The target is the FAD assembly factor SdhE from Rhodobacterales: MGAQNVTELEIAMPQFSPKNAVKPVGESIEIRRKRLKIRAWRRGIKEMDLLIGGYADAHLADMDAAALDEFETLMDEHDQDLLSYATGLKPVPDHLKSMLERVIADADHPSWGLMG

The starting design is a 94-residue minibinder: MDRELVREIERDIDRLGRLAAVLYRGLDGPAKREALAAIRRQRRMLAEVVARYRRGEPISAVVRRNIRILRRLFLRLAEDYIREALRERREAAQ

Backbone model:
Amino acid sequence: MGAQNVTELEIAMPQFSPKNAVKPVGESIEIRRKRLKIRAWRRGIKEMDLLIGGYADAHLADMDAAALDEFETLMDEHDQDLLSYATGLKPVPDHLKSMLERVIADADHPSWGLMG
Amino acid sequence: MDRELVREIERDIDRLGRLAAVLYRGLDGPAKREALAAIRRQRRMLAEVVARYRRGEPISAVVRRNIRILRRLFLRLAEDYIREALRERREAAQ
């Protein structure tokens, strides 16, 4: 039953994780924002689509390069880990705290919760 | 204070369970699977907060604040799935 079909592939692959996928060289900030918006809405779980994608829709245009770096770094995390950080069931790594706080606080925005 | 929050979370878990039952009867196919998976994930996370409290762990200030915000997101998401399912049923019946 199926377990052996991934073993040889895993052995052949590099040991690093490409979470920070290769950035295009010479990328304009406008193109970077479009790329990050796609990543924000292409999550592995719906909760993260709504939380991360909603934040991107509201704030990407206003992010400077440092904020874009923070947002991209947050999006490099696996969605199960992000959910655990957001609920507080896992401690949040220090480098993610500021951006995650902003994302969660935005989810409490009145227009966001009007339907209750 | 922690007891009141835990009671609110327990009510949310029950509400999510009722919404899952509505979705189970109201949707078919991939949308149903995705919606039910999301609700089960949300209930599991909230249930773990309750379980930690019942084992004697205090609810941290971070968990208290974030759970209050995220409960609304979880319920909103579940209700959006329900509204979509009901809209689809009404359109199919016409």

The site on SdhE includes Ile45 to Leu51, Gln80 to Leu89, and Glu101 to Leu114, stretches that mix hydrophobic and charged side chains. Binder helix 2 lies mainly against the middle stretch, while helix 3 reaches all three.

All structures and binding changes here are computed predictions, not measurements. Each design is compared with the reference, the best design so far, which is initially the starting sequence.

## Design 1: R41F

If R41F is engineered into this binder, the target is predicted to find it a tighter partner. On helix 2, Arg41 touches target Ile45 and Leu83 and forms a salt bridge with Glu47. Phe41 instead rests against target Gln80 and Leu83, while binder Gln42 picks up a hydrogen bond to Glu47. The ring may supply useful nonpolar contact while its neighbor compensates for the lost bridge. R41F is carried forward.

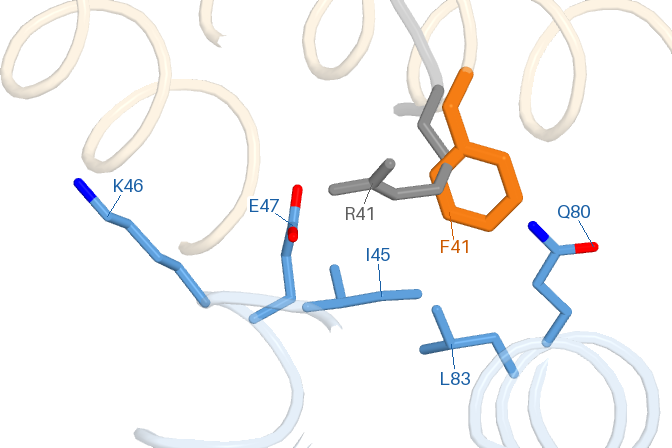
R41F, with the old side chain gray, the new one orange, and target Ile45, Lys46, Glu47, Gln80 and Leu83 blue. Dashes in these pictures mark polar contacts in a single prediction; a bond that most other predictions lack is treated as absent in the text.

## Design 2: Y81D

According to the prediction, Y81D makes the binder worse at holding the target. Tyr81, late in helix 3, lies against target Lys46, and Asp81 forms a salt bridge with that lysine. The charge pair apparently does not repay the loss of the ring's broad surface. The reference keeps Tyr81.

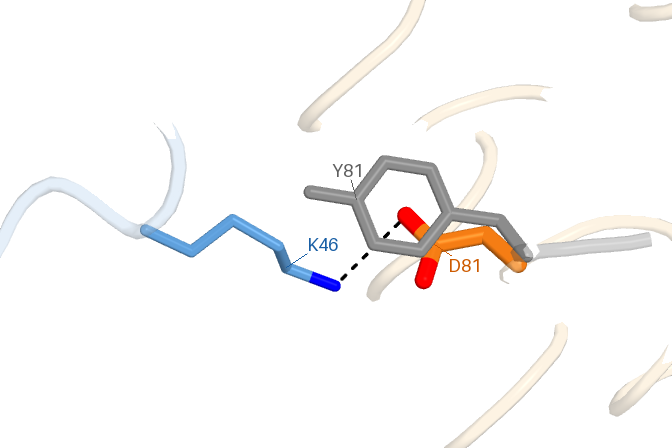
Y81D beside target Lys46, with the old binder overlaid on the new pose.

## Design 3: R72L

When R72L is introduced into the reference, modelled binding is left essentially unchanged. Arg72 on helix 3 forms a salt bridge with target Asp108, whereas Leu72 finds no consistent partner. The bridge seems to contribute little, perhaps because water competes for both charges. The substitution is not kept.

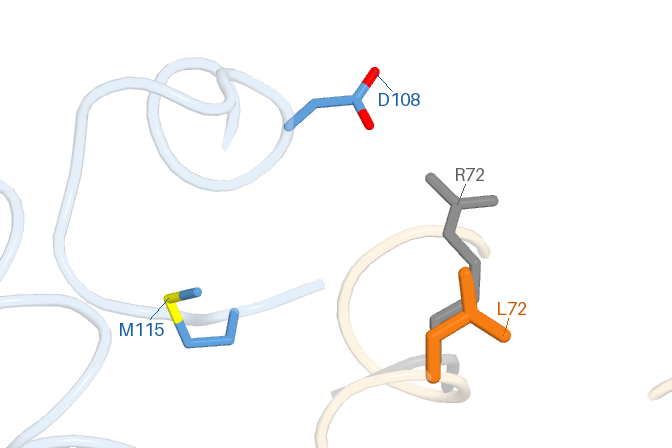
R72L with target Asp108 and Met115.

## Design 4: N66Y

For N66Y, the model expects binding to fall sharply. Asn66 on helix 3 hydrogen-bonds to the backbone of target Ala86 and touches Ile104. With tyrosine, the binder cannot be placed reliably, so its new contacts are unknown. The ring may simply need more room than the site offers. Asn66 stays.

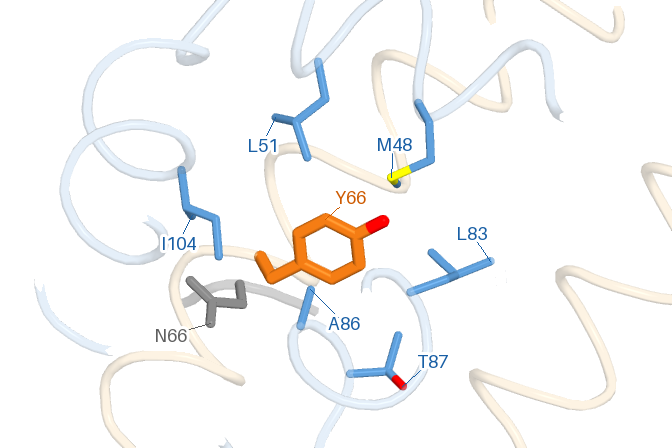
N66Y among target Met48, Leu51, Leu83, Ala86, Thr87 and Ile104.

## Design 5: V49I

Judged against the reference, V49I confers no appreciable change in predicted binding. Val49 on helix 2 only grazes target Thr87 and Leu89. Ile49, one carbon larger, settles against Thr87, and binder Val62 and Leu70 gain contact with target Glu101 and Ile104, respectively. These additions bring no evident benefit, and the reference stands.

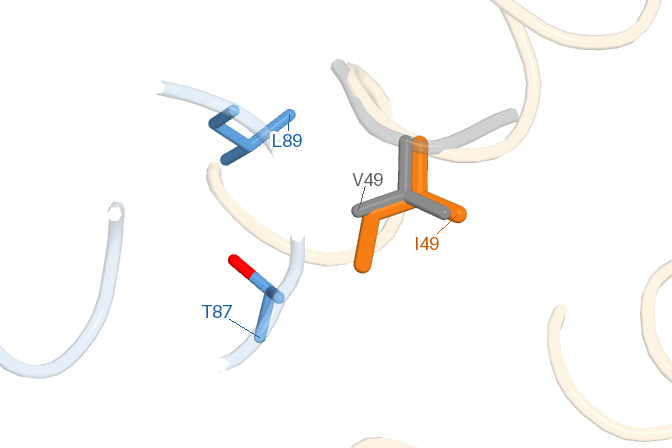
V49I with target Thr87 and Leu89.

## Design 6: L73V/L77Y

Computed for L73V/L77Y: much weaker binding to the target. On helix 3, Leu73 touches target Glu47 and Leu50, and Leu77 touches Glu47. Val73 meets Trp112 instead, while Tyr77 spreads across Lys46, Glu47 and Leu50, and binder Tyr81 loses Lys46. Either the shorter, less helix-friendly valine or the bulky tyrosine could be responsible. Neither is kept.

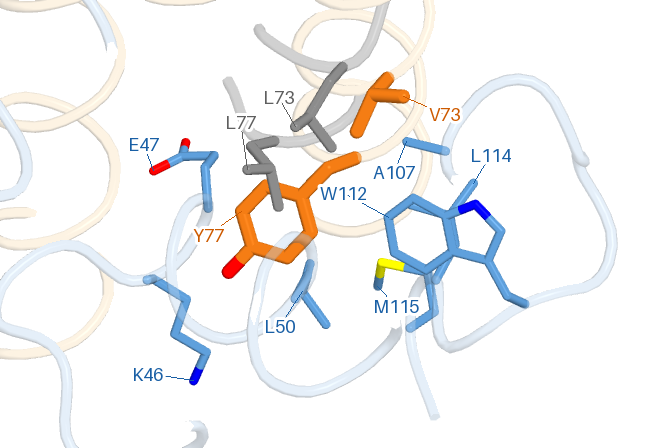
L73V/L77Y with target residues including Lys46, Glu47, Leu50 and Trp112.

## Design 7: F74N

If the binder carries F74N, the target is expected to find it a far looser partner. Phe74 on helix 3 leans on target Glu47, but Asn74 hardly reaches it, and the binder shifts position. This suggests that the large ring helps seat the helix in a way a small amide cannot. Phe74 is retained.

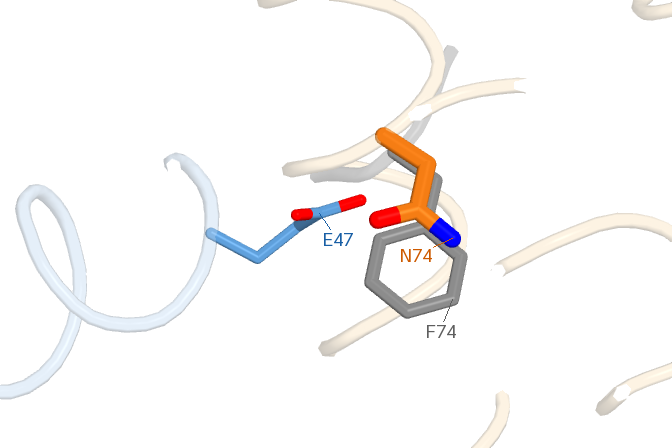
F74N beside target Glu47, with the old binder overlaid on the new pose.

## Design 8: L70S

According to the prediction, L70S makes the binder much worse at holding the target. Leu70 on helix 3 nestles against target Leu51 and Leu83, while the serine variant yields no trustworthy arrangement. A small hydroxyl side chain probably leaves this hydrophobic patch unfilled. The reference keeps Leu70.

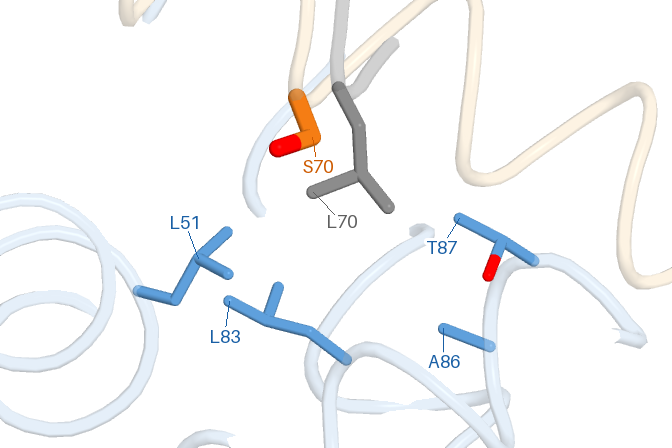
L70S overlaid on the earlier pose, with target Leu51, Leu83, Ala86 and Thr87.

## Design 9: E48D/N66E

When E48D/N66E is introduced into the reference, predicted binding is greatly weakened. Glu48 on helix 2 touches target Leu89, and Asn66 sits by target Ala86 and Ile104. The variant's placement is too uncertain to give new contacts. Design 4 makes position 66 a plausible cause, since glutamate adds both length and charge, but neither substitution is tested alone. Both are dropped.

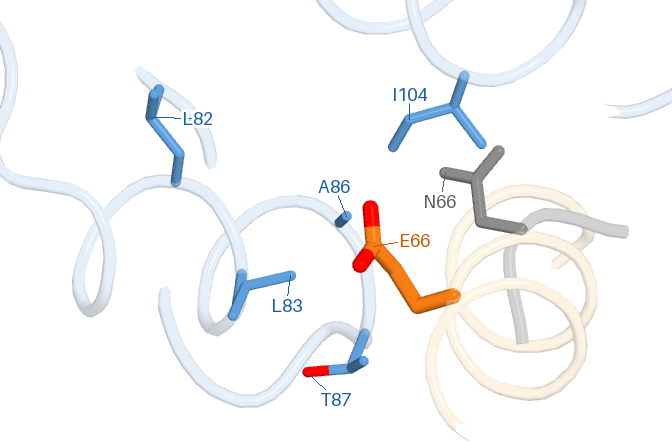
N66E overlaid on the earlier pose, with target Leu82, Leu83, Ala86, Thr87 and Ile104.

## Design 10: V62N/Y81Q

For V62N/Y81Q, the model expects binding to hold. Position 62, early in helix 3, only brushes target Glu101 with either side chain, and Gln81 keeps little of the tyrosine's contact with target Lys46. Elsewhere, binder Arg52 gains a hydrogen bond to the backbone of target Thr87, while binder Gln42 loses its bond to Glu47. Gains and losses may cancel. The reference is unchanged.

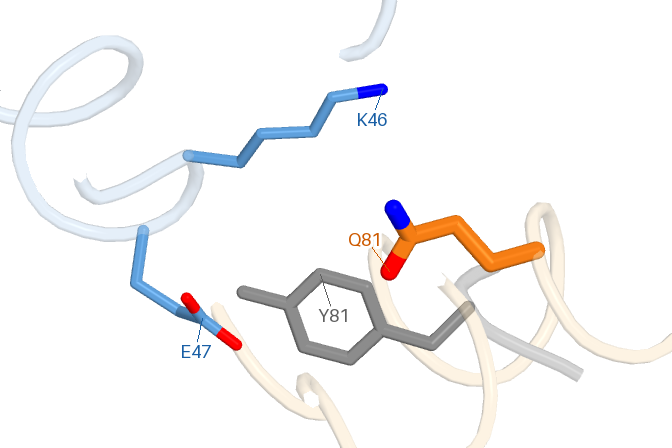
Y81Q with target Lys46 and Glu47.

## Design 11: N66R

Judged against the reference, N66R confers severely diminished binding in the model. Where Asn66 fits beside target Ala86 and Ile104, arginine leaves the complex without a dependable geometry. Aromatic, acidic and basic replacements now share this result, the acidic one as part of a pair, which points to size more than charge. Asn66 stays.

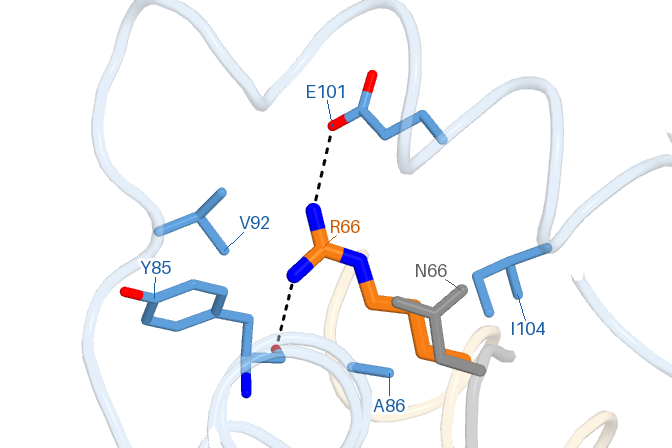
N66R with target Tyr85, Ala86, Val92, Glu101 and Ile104.

## Design 12: L77E

Computed for L77E: far weaker binding to the target. Leu77 rests on target Glu47. Glu77 reaches target Lys46 but brings its negative charge close to Glu47, and binder Ile69 and Leu73 lose target Ala107 and Leu50, respectively. Repulsion between the acids likely disturbs packing along helix 3. The substitution is set aside.

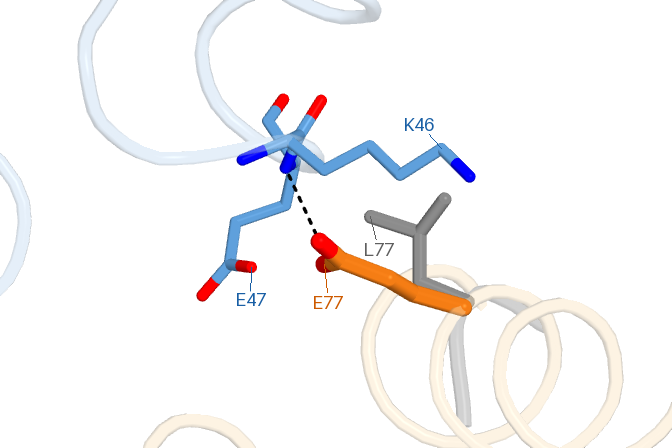
L77E with target Lys46 and Glu47, the old binder overlaid on the new pose.

## Design 13: V63N

With V63N engineered into the binder, the target is predicted to find it a tighter partner. Val63, early in helix 3, touches target Thr87 and Gly88, and Asn63 keeps only Thr87. Further along, binder Asn66 gains packing against target Ala86, Leu70 against Ile104, and Tyr81 against Glu47. The benefit may come from how the whole helix settles, since the new amide shows no hydrogen bond to the target. R41F/V63N becomes the reference.

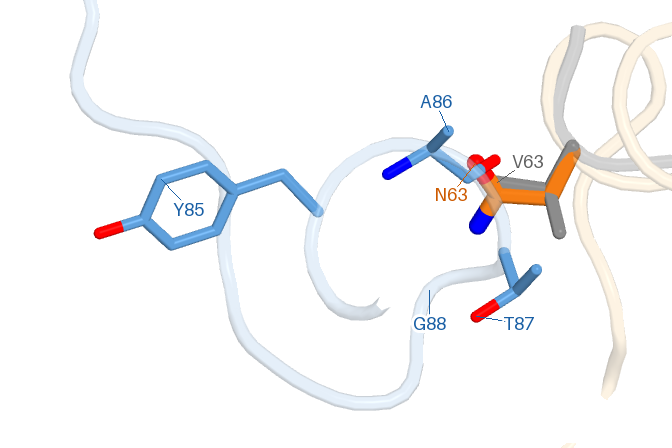
V63N with target Tyr85, Ala86, Thr87 and Gly88.

## Design 14: F41R/L77A

According to the prediction, F41R/L77A makes the binder better at holding the target. The restored Arg41 trades the ring's contacts with target Gln80 and Leu83 for Ile45 and the Glu47 salt bridge. In the reference, Leu77 touches target Lys46, Glu47 and Leu50, and Ala77 keeps the first two. Binder Met45, Leu70 and Phe74 gain target Leu89, Ala86 and Leu83, respectively, while Asn63 leaves Thr87 and Asn66 loses Ala86, hydrogen bond included.

Small, helix-friendly alanine may let its neighbors sit closer. Design 1 favors phenylalanine at 41 in another background, but without L77A alone the credit cannot be divided. Both substitutions are carried forward.

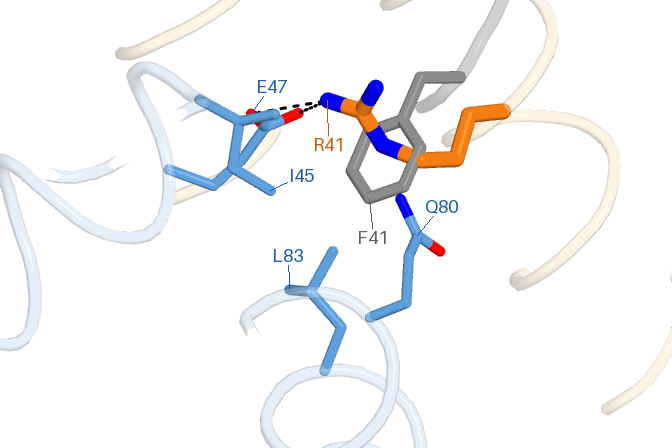
F41R with target Ile45, Glu47, Gln80 and Leu83.

## Design 15: Y81R

When Y81R is introduced into the reference, computed binding is weakened. Tyr81 now lies along target Lys46 and hydrogen-bonds to both its backbone and Glu47. Arg81 keeps the packing but neither bond. That loss, perhaps together with a positive charge beside lysine, could explain the decline. Tyr81 is retained.

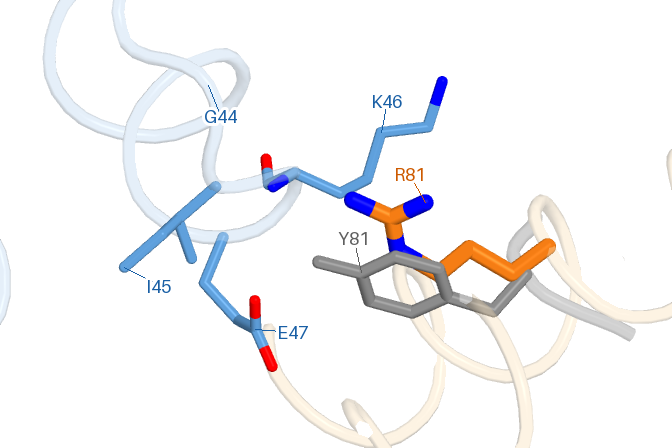
Y81R with target Gly44, Ile45, Lys46 and Glu47.

## Design 16: L70W

For L70W, the model expects binding to fall steeply. Leu70 here touches target Ala86 and Ile104, while Trp70 reaches Glu47, Met48, Leu51, Leu83, Ala86 and Thr87. However, binder Arg15 on helix 1 and Leu75 both lose target Gly113, and binder Arg72 loses Trp112. The large indole may wedge the binder away from that loop, outweighing its local contacts. Leu70 stays.

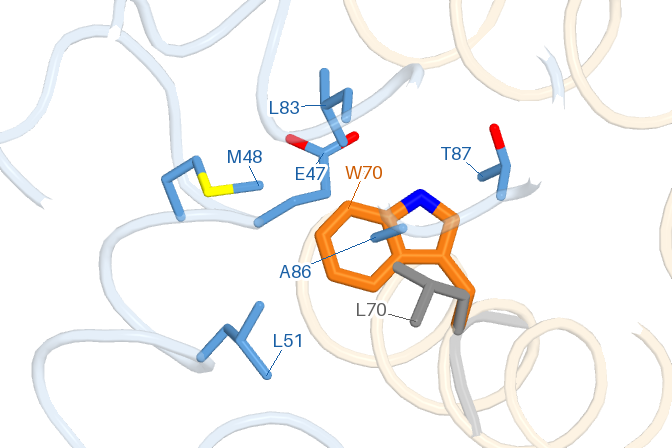
L70W with target Glu47, Met48, Leu51, Leu83, Ala86 and Thr87, the old binder overlaid on the new pose.

## Design 17: I67V/E84Y

Judged against the reference, I67V/E84Y confers essentially no change in expected binding. On helix 3, shortening Ile67 to valine leaves only a faint contact with target Thr87, and Tyr84 replaces the salt bridge from Glu84 to target Lys46 with packing. New contacts, including a hydrogen bond from binder Asn66 to target Glu101, may offset the losses. Neither substitution is kept.

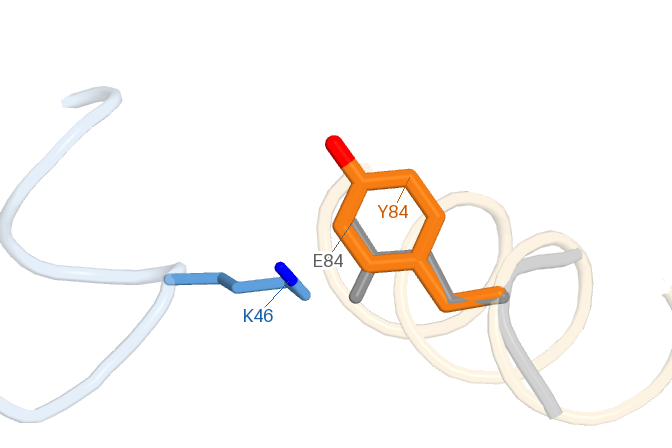
E84Y beside target Lys46.

## What SdhE wants from a binder

The best of the series is design 14, which differs from the start by V63N/L77A and is predicted to bind far better, with a confidently modelled interface: MDRELVREIERDIDRLGRLAAVLYRGLDGPAKREALAAIRRQRRMLAEVVARYRRGEPISAVNRRNIRILRRLFLRAAEDYIREALRERREAAQ

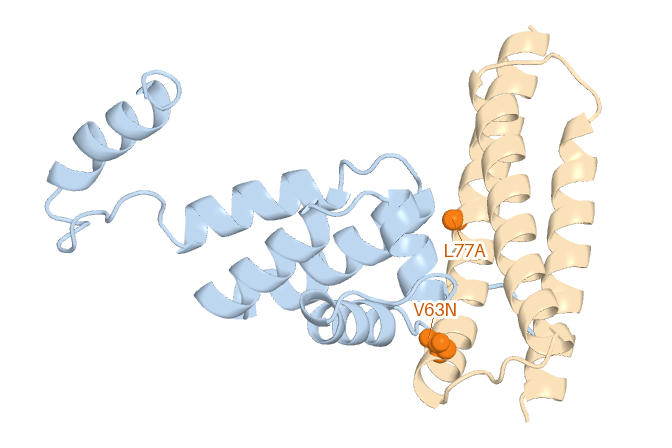
The whole final complex, with the target pale blue, the binder pale orange, and the V63N/L77A side chains as orange spheres.

The predictions favor an interface carried by binder helix 3. Position 70 suits a medium hydrophobic side chain near target Ala86 and Ile104, with leucine far ahead of serine and tryptophan. Position 74 favors phenylalanine over a small amide against target Glu47 and Leu83. Position 66 favors compact asparagine, as every design with something larger there fares much worse. Leu73, against target Leu50, Leu51 and Trp112, seems worth keeping, though it is changed only in a pair. At 63, asparagine is preferred to valine, possibly through an indirect effect.

Facing target Lys46 and Glu47, the favored combination is Ala77 with Arg41, alongside Tyr81. Aspartate or arginine at 81 lowers predicted binding, whereas neutral glutamine is tolerated together with V62N. The substitutions tried at 49, 62, 67, 72 and 84 make little difference, alone or in their pairs.

The predictions argue against an acid at 77, extra bulk at 66 or 70, and small polar residues at 70 or 74. They appear to reward side chains that let the whole helix sit well, more than any added salt bridge or local contact.